# Mutating a helical minibinder against a histidine-containing phosphotransfer protein

The target is a histidine-containing phosphotransfer protein from Triticinae: MLQDEGNPDFVANVVMLFCEEGERIIGELAKELDQPCVDYGKVDTFVDQLWGSSLYVGAQRVKNTCIQFHECCQEKSKVGCLKTLDYLRNDFYDLCSMFIP

The starting binder has 69 residues: PSEEALKKLAEVERKIAALDKKAIKAFKEFLKKVKGEDKKALREKIKDYLLKPGAKVAKKQKEILKELN

Computed backbone of the complex, before any changes:
């Protein structure tokens, strides 16, 4: 999708920015989920950022995991959110490894 | 799955695809506007776009997905 921009280095830079912000957001999610009383509204706001950003870089696997994450937030399931966070870490690890040799 | 459930799924998929296409078009136009800026400013503007307009698109997709129940 972004490959139609005609500059592969520019596309790779955008994906690398997505990976950097994704790692930061994953850290914020882990921090909030470690609180005694989890603010699921705040968790869902971070998930929105990853969900929408995944569209712009074509990261469908991340988007699918964000949908699961949102459902766990709706249920206020800490166990579900923590499990889905682990899936999200794997999504980003796989994605970033394609762009960082 | 019932015929009605399949029709609803197809309608939701059509709405999400239209939203995706519009959002991606807007992002490409944004990238054209900022492409000539210096490296630091370009990085910050792209990061801000991923976080803010991206979150708005996610909220719209969530509303559409609720139609599936």
């Amino acid at each position: 999708m972004l490959q139609d921009e005609g500059n592969p280095d520019f596309v790779a830079n955008v994906v690398m920015l997505f990976c950097e912000e994704g790692e930061r957001i994953i850290g914020e999610l882990a921090k909030e989920l470690d609180q005694p009383c989890v603010d699921y509204g705040k968790v869902d706001t971070f998930v929105d950022q990853l969900w929408g950003s995944s569209l712009y870089v074509g990261a469908q696997r991340v988007k699918n995991t964000c949908i699961q994450f949102h459902e766990c937030c709706q249920e206020k399931s800490k166990v579900g959110c923590l499990k889905t966070l682990d899936y999200l870490r794997n999504d980003f690890y796989d994605l970033c490894s394609m762009f960082i040799p | 799955p019932s015929e009605e459930a399949l029709k609803k799924l197809a309608e939701v998929e059509r709405k999400i695809a239209a939203l995706d296409k519009k959002a991606i078009k807007a992002f490409k136009e944004f990238l054209k506007k900022v492409k000539g800026e210096d490296k630091k400013a370009l990085r910050e503007k792209i990061k801000d776009y991923l976080l803010k307009p991206g979150a708005k698109v996610a909220k719209k997709q969530k509303e559409i997905l609720k139609e599936l129940n």

The site is mostly helical. On the target, Phe10, Val14, Leu17 and Tyr56 offer hydrophobic surface, with Glu20 and Glu21 alongside, while Trp51 lies among Asp44, Asp48 and Lys63. The binder covers it with two helices, the second making most of the contacts. All structures and outcomes here are computed predictions, not measurements.

## Trial 1: L42R

For L42R, the predicted outcome is a large gain of affinity over the starting design. On helix 2, arginine lies against target Phe10, as leucine did, and may add a cation–π interaction. Elsewhere, binder Lys35 joins it on Phe10, Lys28 hydrogen-bonds to the backbone of target Met1, and Lys59 pairs with target Asp48. This variant becomes the running best.

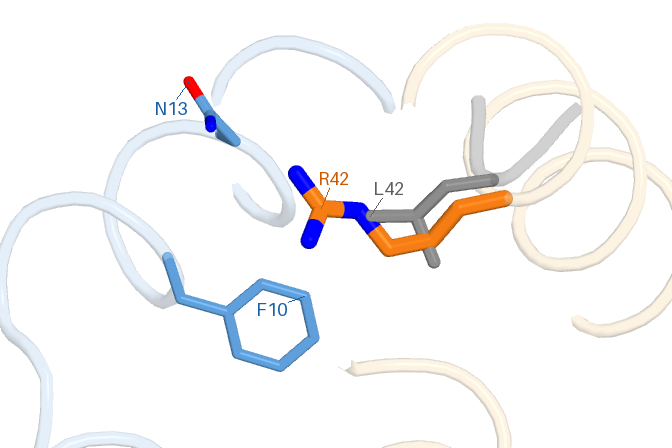
L42R beside target Phe10 and Asn13, with the old side chain gray, the new one orange and target residues blue. Throughout, dashed lines are the polar contacts of just the one model drawn; a bond that most other predictions lack is treated as absent in the text.

## Trial 2: R43Q/K62N

Our model suggests that R43Q/K62N severely hinders recognition of the target. In the running best, binder Arg43 rests on target Leu17 and pairs with Glu20, while binder Lys62 bridges target Asp44 and Asp48 and touches Trp51 and His70. The variant has no reliable docked position. Losing both helix 2 charges is a plausible cause, though their shares cannot be separated.

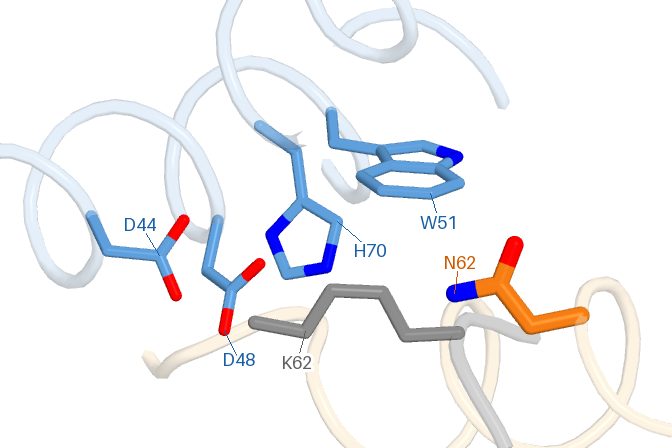
K62N with target Asp44, Asp48, Trp51 and His70.

## Trial 3: I24R/I46L

The I24R/I46L variant seems, in the prediction, to bind less strongly than the running best. On helix 1, Arg24 trades packing against target Met1 and Leu55 for a hydrogen bond to the Leu55 backbone. On helix 2, Leu46 keeps target Leu17 but exchanges Phe10 for Val14. Binder Lys28 also lets go of target Met1. Either mutation could be disturbing the hydrophobic fit.

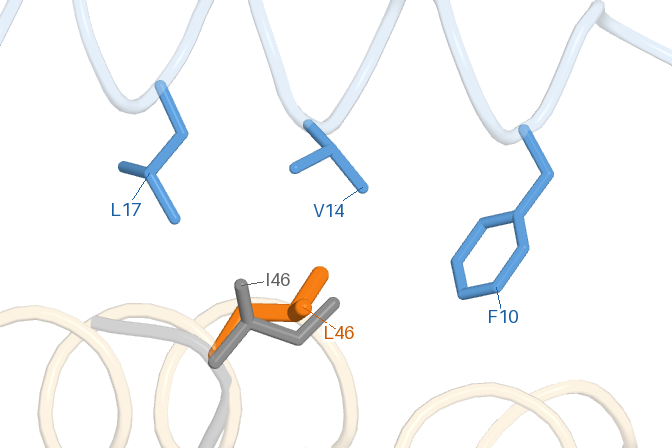
I46L with target Phe10, Val14 and Leu17.

## Trial 4: K28Q

The K28Q change is predicted to be neutral for binding. Lys28, on helix 1, contacts target Met1 and Glu5 and forms a salt bridge with Asp4; glutamine only grazes Met1. Binder Lys35 takes over the Asp4 bridge and reaches target Asn7, which may compensate. The running best keeps its lysine.

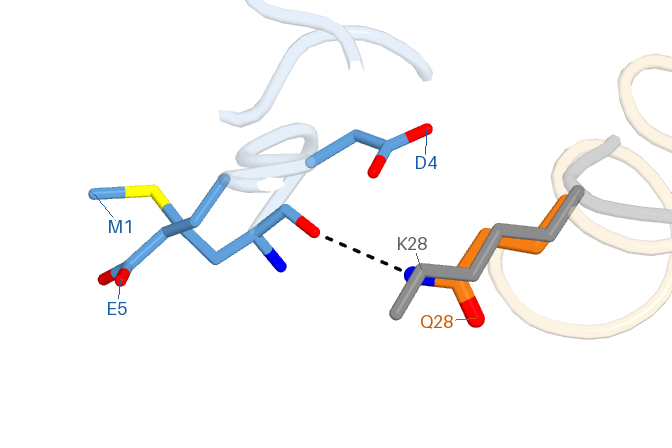
K28Q with target Met1, Asp4 and Glu5.

## Trial 5: P53T/Q61E

For P53T/Q61E, the prediction is a gain of affinity. Binder residue 53 only brushes target Tyr56, whether proline or threonine. Further along helix 2, Gln61 hydrogen-bonds to target Trp51 and Lys63; glutamate keeps the Trp51 bond, packs against that ring and makes a salt bridge with Lys63. The charge pair is an attractive explanation, but removing a proline could also ease the helix. Both mutations are carried forward in the new running best.

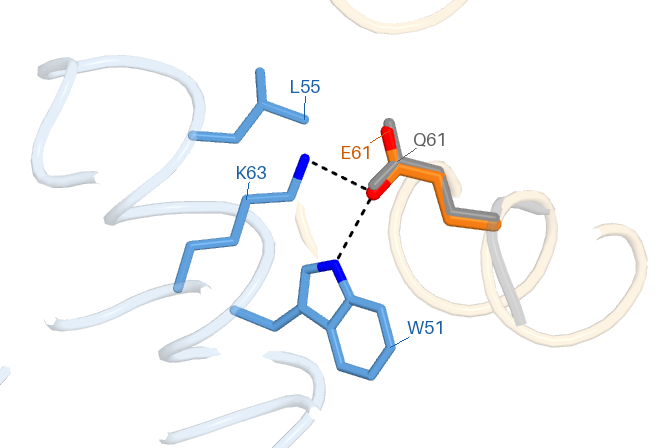
Q61E with target Trp51, Leu55 and Lys63.

## Trial 6: A58I

Our model suggests that A58I greatly weakens recognition. Ala58, on helix 2, fits against target Asp48 and Trp51, whereas isoleucine meets Trp51 and Gly52. Along the same helix, binder Ile46, Leu50 and Ala55 lose target Phe10, Ser53 and Gln49, respectively. The branched side chain probably wedges the helix away from a close-fitting surface.

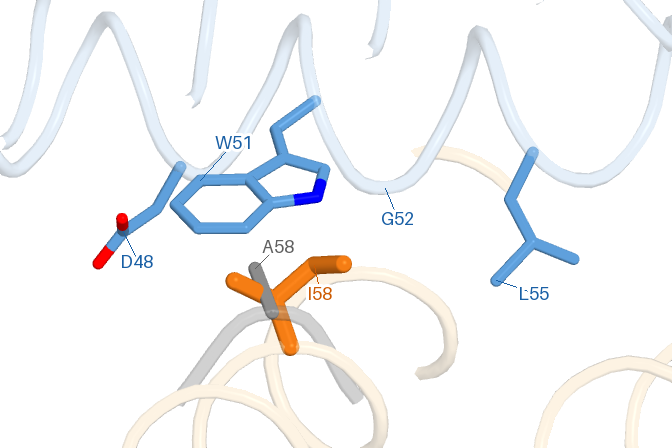
A58I with target Asp48, Trp51, Gly52 and Leu55.

## Trial 7: V57I

It seems that the modelled V57I variant binds about as strongly as the running best. Valine, on helix 2, is at the margin of target Leu55 and Tyr56, and the extra carbon brings isoleucine onto Leu55. Binder Ala55 meanwhile loses target Gln49, perhaps cancelling the benefit. Valine stays.

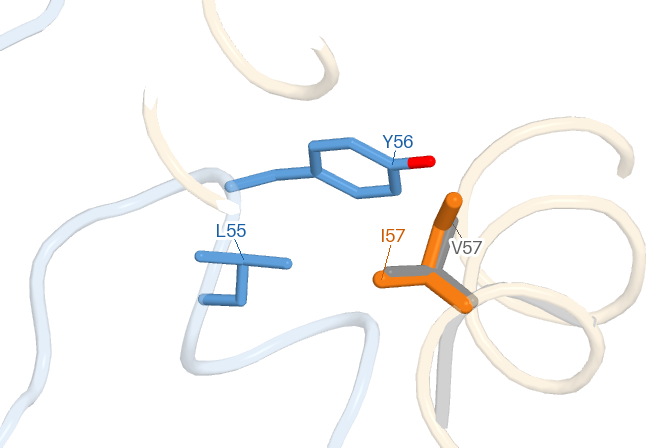
V57I with target Leu55 and Tyr56.

## Trial 8: T53W/K62R

The T53W/K62R change is expected to leave binding much as it is. Binder Arg62 reproduces the lysine's salt bridges to target Asp44 and Asp48 and its packing on Trp51 and His70. Binder Trp53 adds a backbone hydrogen bond to target Tyr56, but no packing from its large ring. Either long cation appears to serve at 62, and neither mutation is kept.

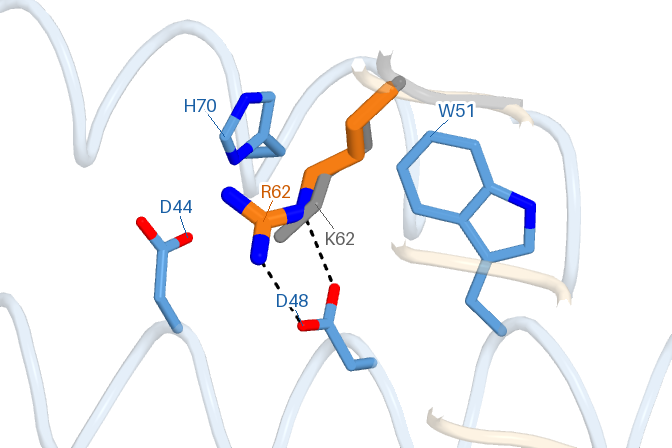
K62R with target Asp44, Asp48, Trp51 and His70.

## Trial 9: K47F

With K47F, the computed outcome is a loss of affinity. Lys47, on helix 2, lies along target Leu17 and Glu21; phenylalanine touches both and adds Glu20. A neutral ring beside two carboxylates probably suits this spot less well than a flexible cation. Binder Lys35 also leaves target Phe10, and binder Leu50 leaves target Leu17.

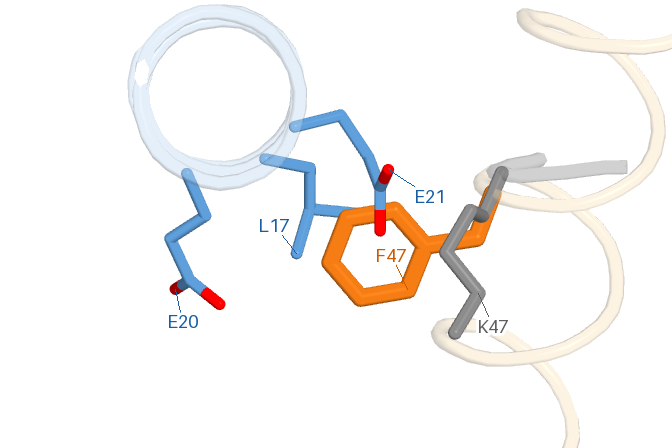
K47F with target Leu17, Glu20 and Glu21.

## Trial 10: T53E

Our model suggests that T53E has little effect on recognition. Where threonine skims target Tyr56, Glu53 makes a backbone hydrogen bond to it, but the new charge finds no partner. Binder Val57 gains target Leu55, while binder Ala55 loses target Gln49. Threonine is retained.

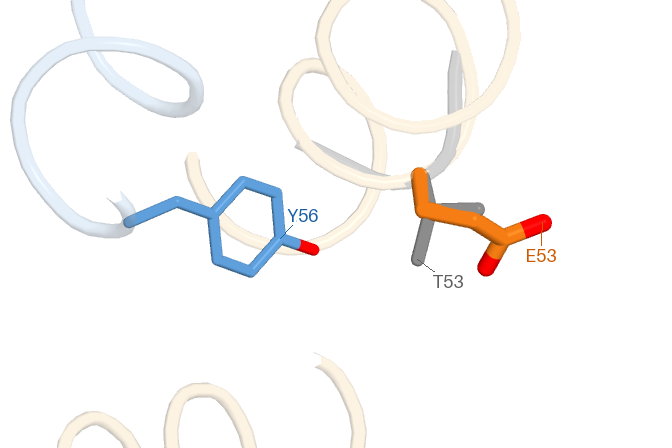
T53E beside target Tyr56.

## Trial 11: T53D

The T53D variant appears to match the running best in predicted binding strength. Aspartate makes the same backbone bond to target Tyr56, and binder Val57 again reaches target Leu55. With such different residues faring alike, the side chain at 53 probably contributes little to the interface. This mutation is also set aside.

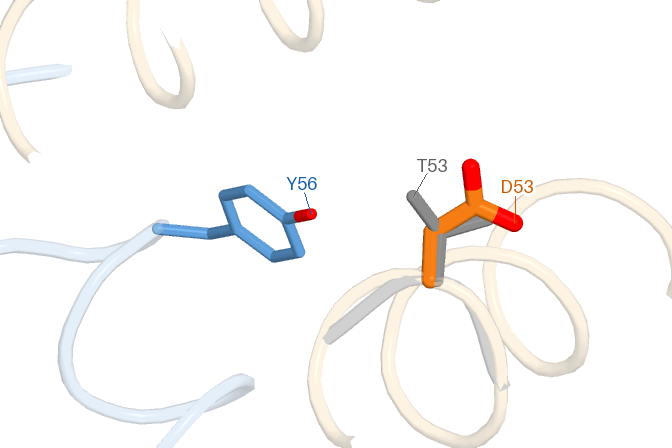
T53D beside target Tyr56.

## Trial 12: L51V

The L51V change is computed to be neutral for binding. Binder Leu51, on helix 2, sits loosely among target Glu21, Arg24, Ile25, Gln49 and Ser53; valine settles against Glu21 and Gln49. Next door, binder Leu50 swaps target Leu17 for Phe18. This looks like an equivalent packing arrangement, and leucine stays.

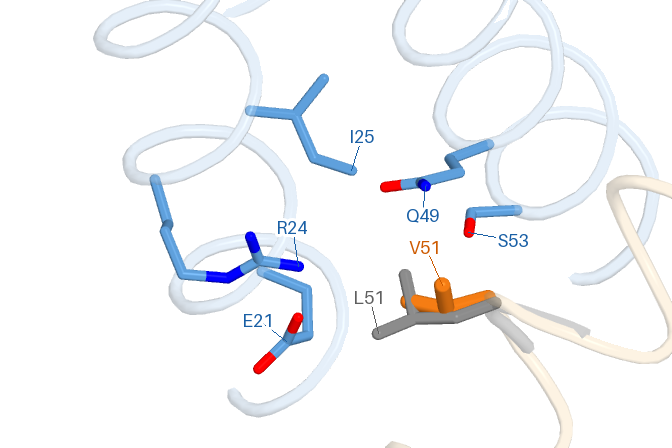
L51V with target Glu21, Arg24, Ile25, Gln49 and Ser53.

## Trial 13: D20W

For D20W, the predicted outcome is a large loss of affinity. Asp20, on helix 1, touches target Leu55 and forms a salt bridge with Lys63. Tryptophan lies against both but cannot pair with the charge. Binder Lys47 and Leu50 also lose target Leu17, and Leu50 loses its packing on target Ser53, so bulk may be shifting the binder too.

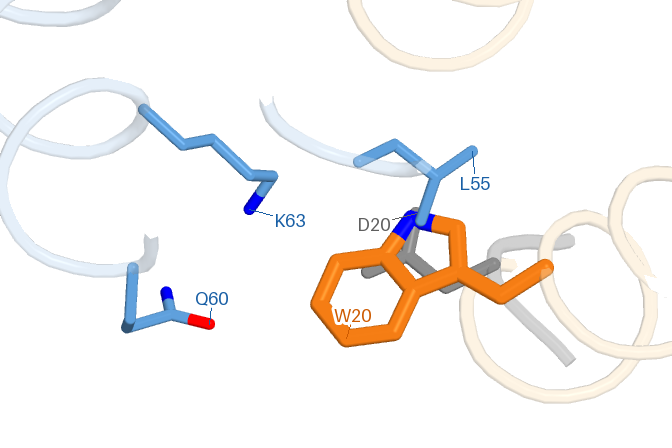
D20W with target Leu55, Gln60 and Lys63.

## Trial 14: R42I

Our model suggests that R42I sharply impairs recognition. Binder Arg42 rests on target Phe10, but with isoleucine the binder cannot be placed with confidence. Leucine did dock in the starting design, so losing the charge may not be the whole story; β-branching could also fit poorly here. Arginine is the favored residue of the three.

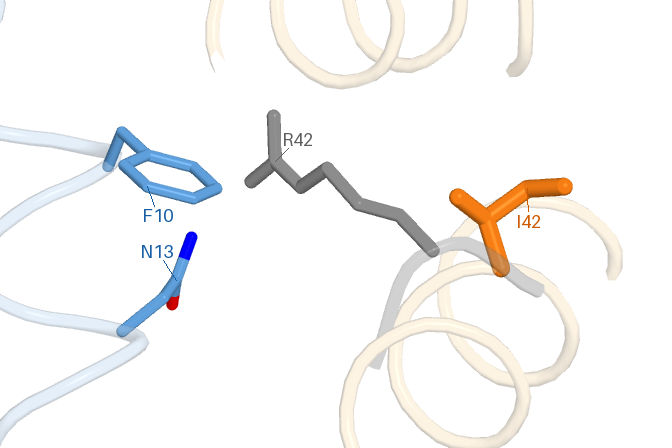
R42I with target Phe10 and Asn13.

## Trial 15: F27I/E61S

It seems from the model that F27I/E61S binds less strongly than the running best. Phe27, on helix 1, spans target Leu2, Val14 and Tyr56, while isoleucine reaches only Tyr56. Binder Ser61 still touches target Trp51 but lacks the glutamate's hydrogen bond and its Lys63 salt bridge. Both mutations remove contacts, so neither can be singled out.

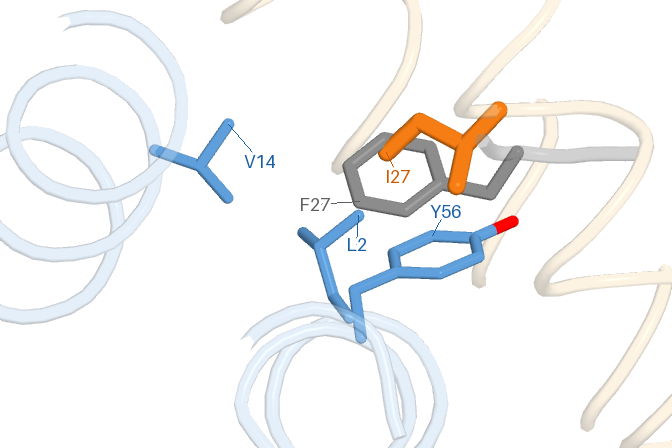
F27I with target Leu2, Val14 and Tyr56.

## Trial 16: G54L

The G54L change is predicted to hurt binding. Gly54, on helix 2, passes over target Asp48, Gly52 and Tyr56 with little contact. Leucine presses on Gly52, and binder Tyr49 and Leu50 both come off target Tyr56, although binder Leu31 gains it. There is probably too little room here for a large side chain.

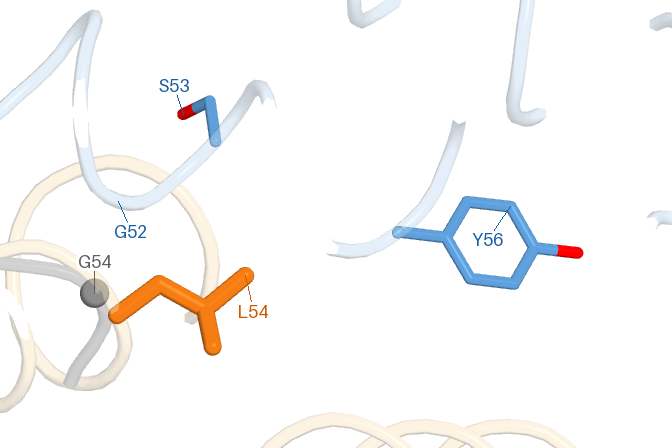
G54L with target Gly52, Ser53 and Tyr56.

## Trial 17: I16V

For I16V, no appreciable change in affinity is predicted. Binder residue 16, on helix 1, only just reaches target Lys63 in either form, and the other contacts are unchanged. The position looks peripheral, and isoleucine remains.

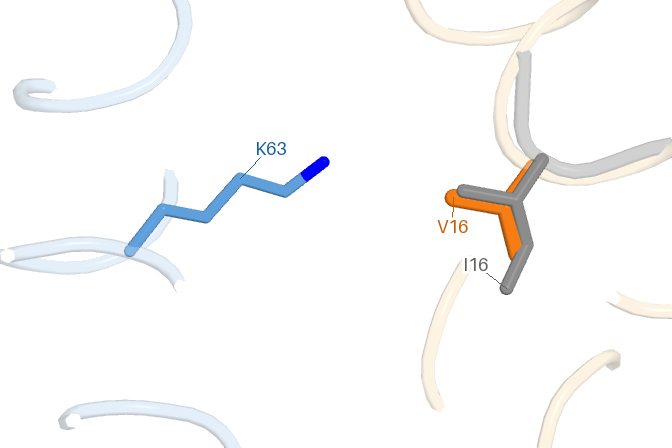
I16V beside target Lys63.

## Trial 18: E61L

Our model suggests that E61L strongly hinders recognition. Binder Leu61 preserves the packing on target Trp51 but gives up the hydrogen bond to it and the salt bridge with Lys63. Nothing else changes, which argues that these polar contacts matter. It does not settle how much glutamate improves on the original glutamine, which also bonded to both partners.

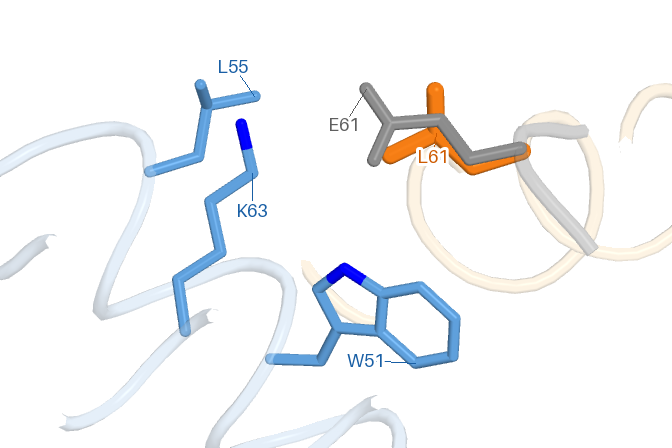
E61L with target Trp51, Leu55 and Lys63.

## Trial 19: Y49K

The Y49K variant seems weaker than the running best in predicted binding. Tyr49, on helix 2, packs against target Tyr56, whereas lysine finds no lasting partner. Neighboring binder Leu50 loses target Leu17 and its backbone hydrogen bond to target Ser53. The aromatic contact may help seat this stretch of helix.

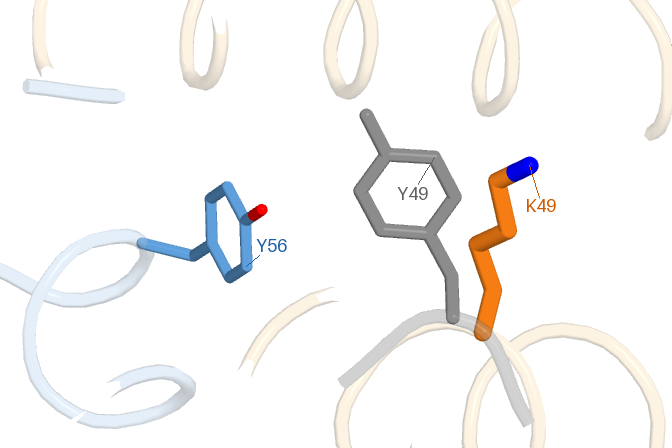
Y49K beside target Tyr56.

## The final design

The best design overall is L42R/P53T/Q61E: PSEEALKKLAEVERKIAALDKKAIKAFKEFLKKVKGEDKKARREKIKDYLLKTGAKVAKKEKEILKELN

Its interface is modelled with confidence, and it is predicted to bind far better than the starting design.

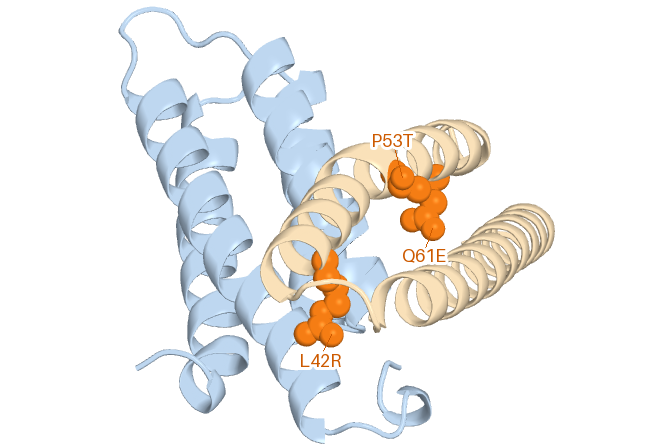
The whole final complex, with the target pale blue, the binder pale orange and side chains that differ from the start as orange spheres.

## What this target wants

The predictions favor charges matched to the target around a hydrophobic center. Binder Asp20 and Glu61 both pair with target Lys63, and Glu61 also hydrogen-bonds to Trp51. The target's acidic patches are met by cations: lysine or arginine at binder position 62 for Asp44 and Asp48, Arg43 for Glu20, and Lys47 beside Glu21. The evidence for 43 and 62 comes from double mutations.

Over target Phe10, the models prefer arginine at binder position 42. Binder Phe27, Ile46, Tyr49 and Leu50 cover target Phe10, Val14, Leu17 and Tyr56, and are best kept aromatic or aliphatic as they are, though only Tyr49 was mutated alone. Binder Gly54 and Ala58 are best left small.

Binder positions 16, 28, 51, 53 and 57 tolerate the substitutions tried. What the predictions disfavor is bulk at 54 or 58, isoleucine at 42, lysine at 49, and hydrophobic replacements for the charges at 20, 47 or 61.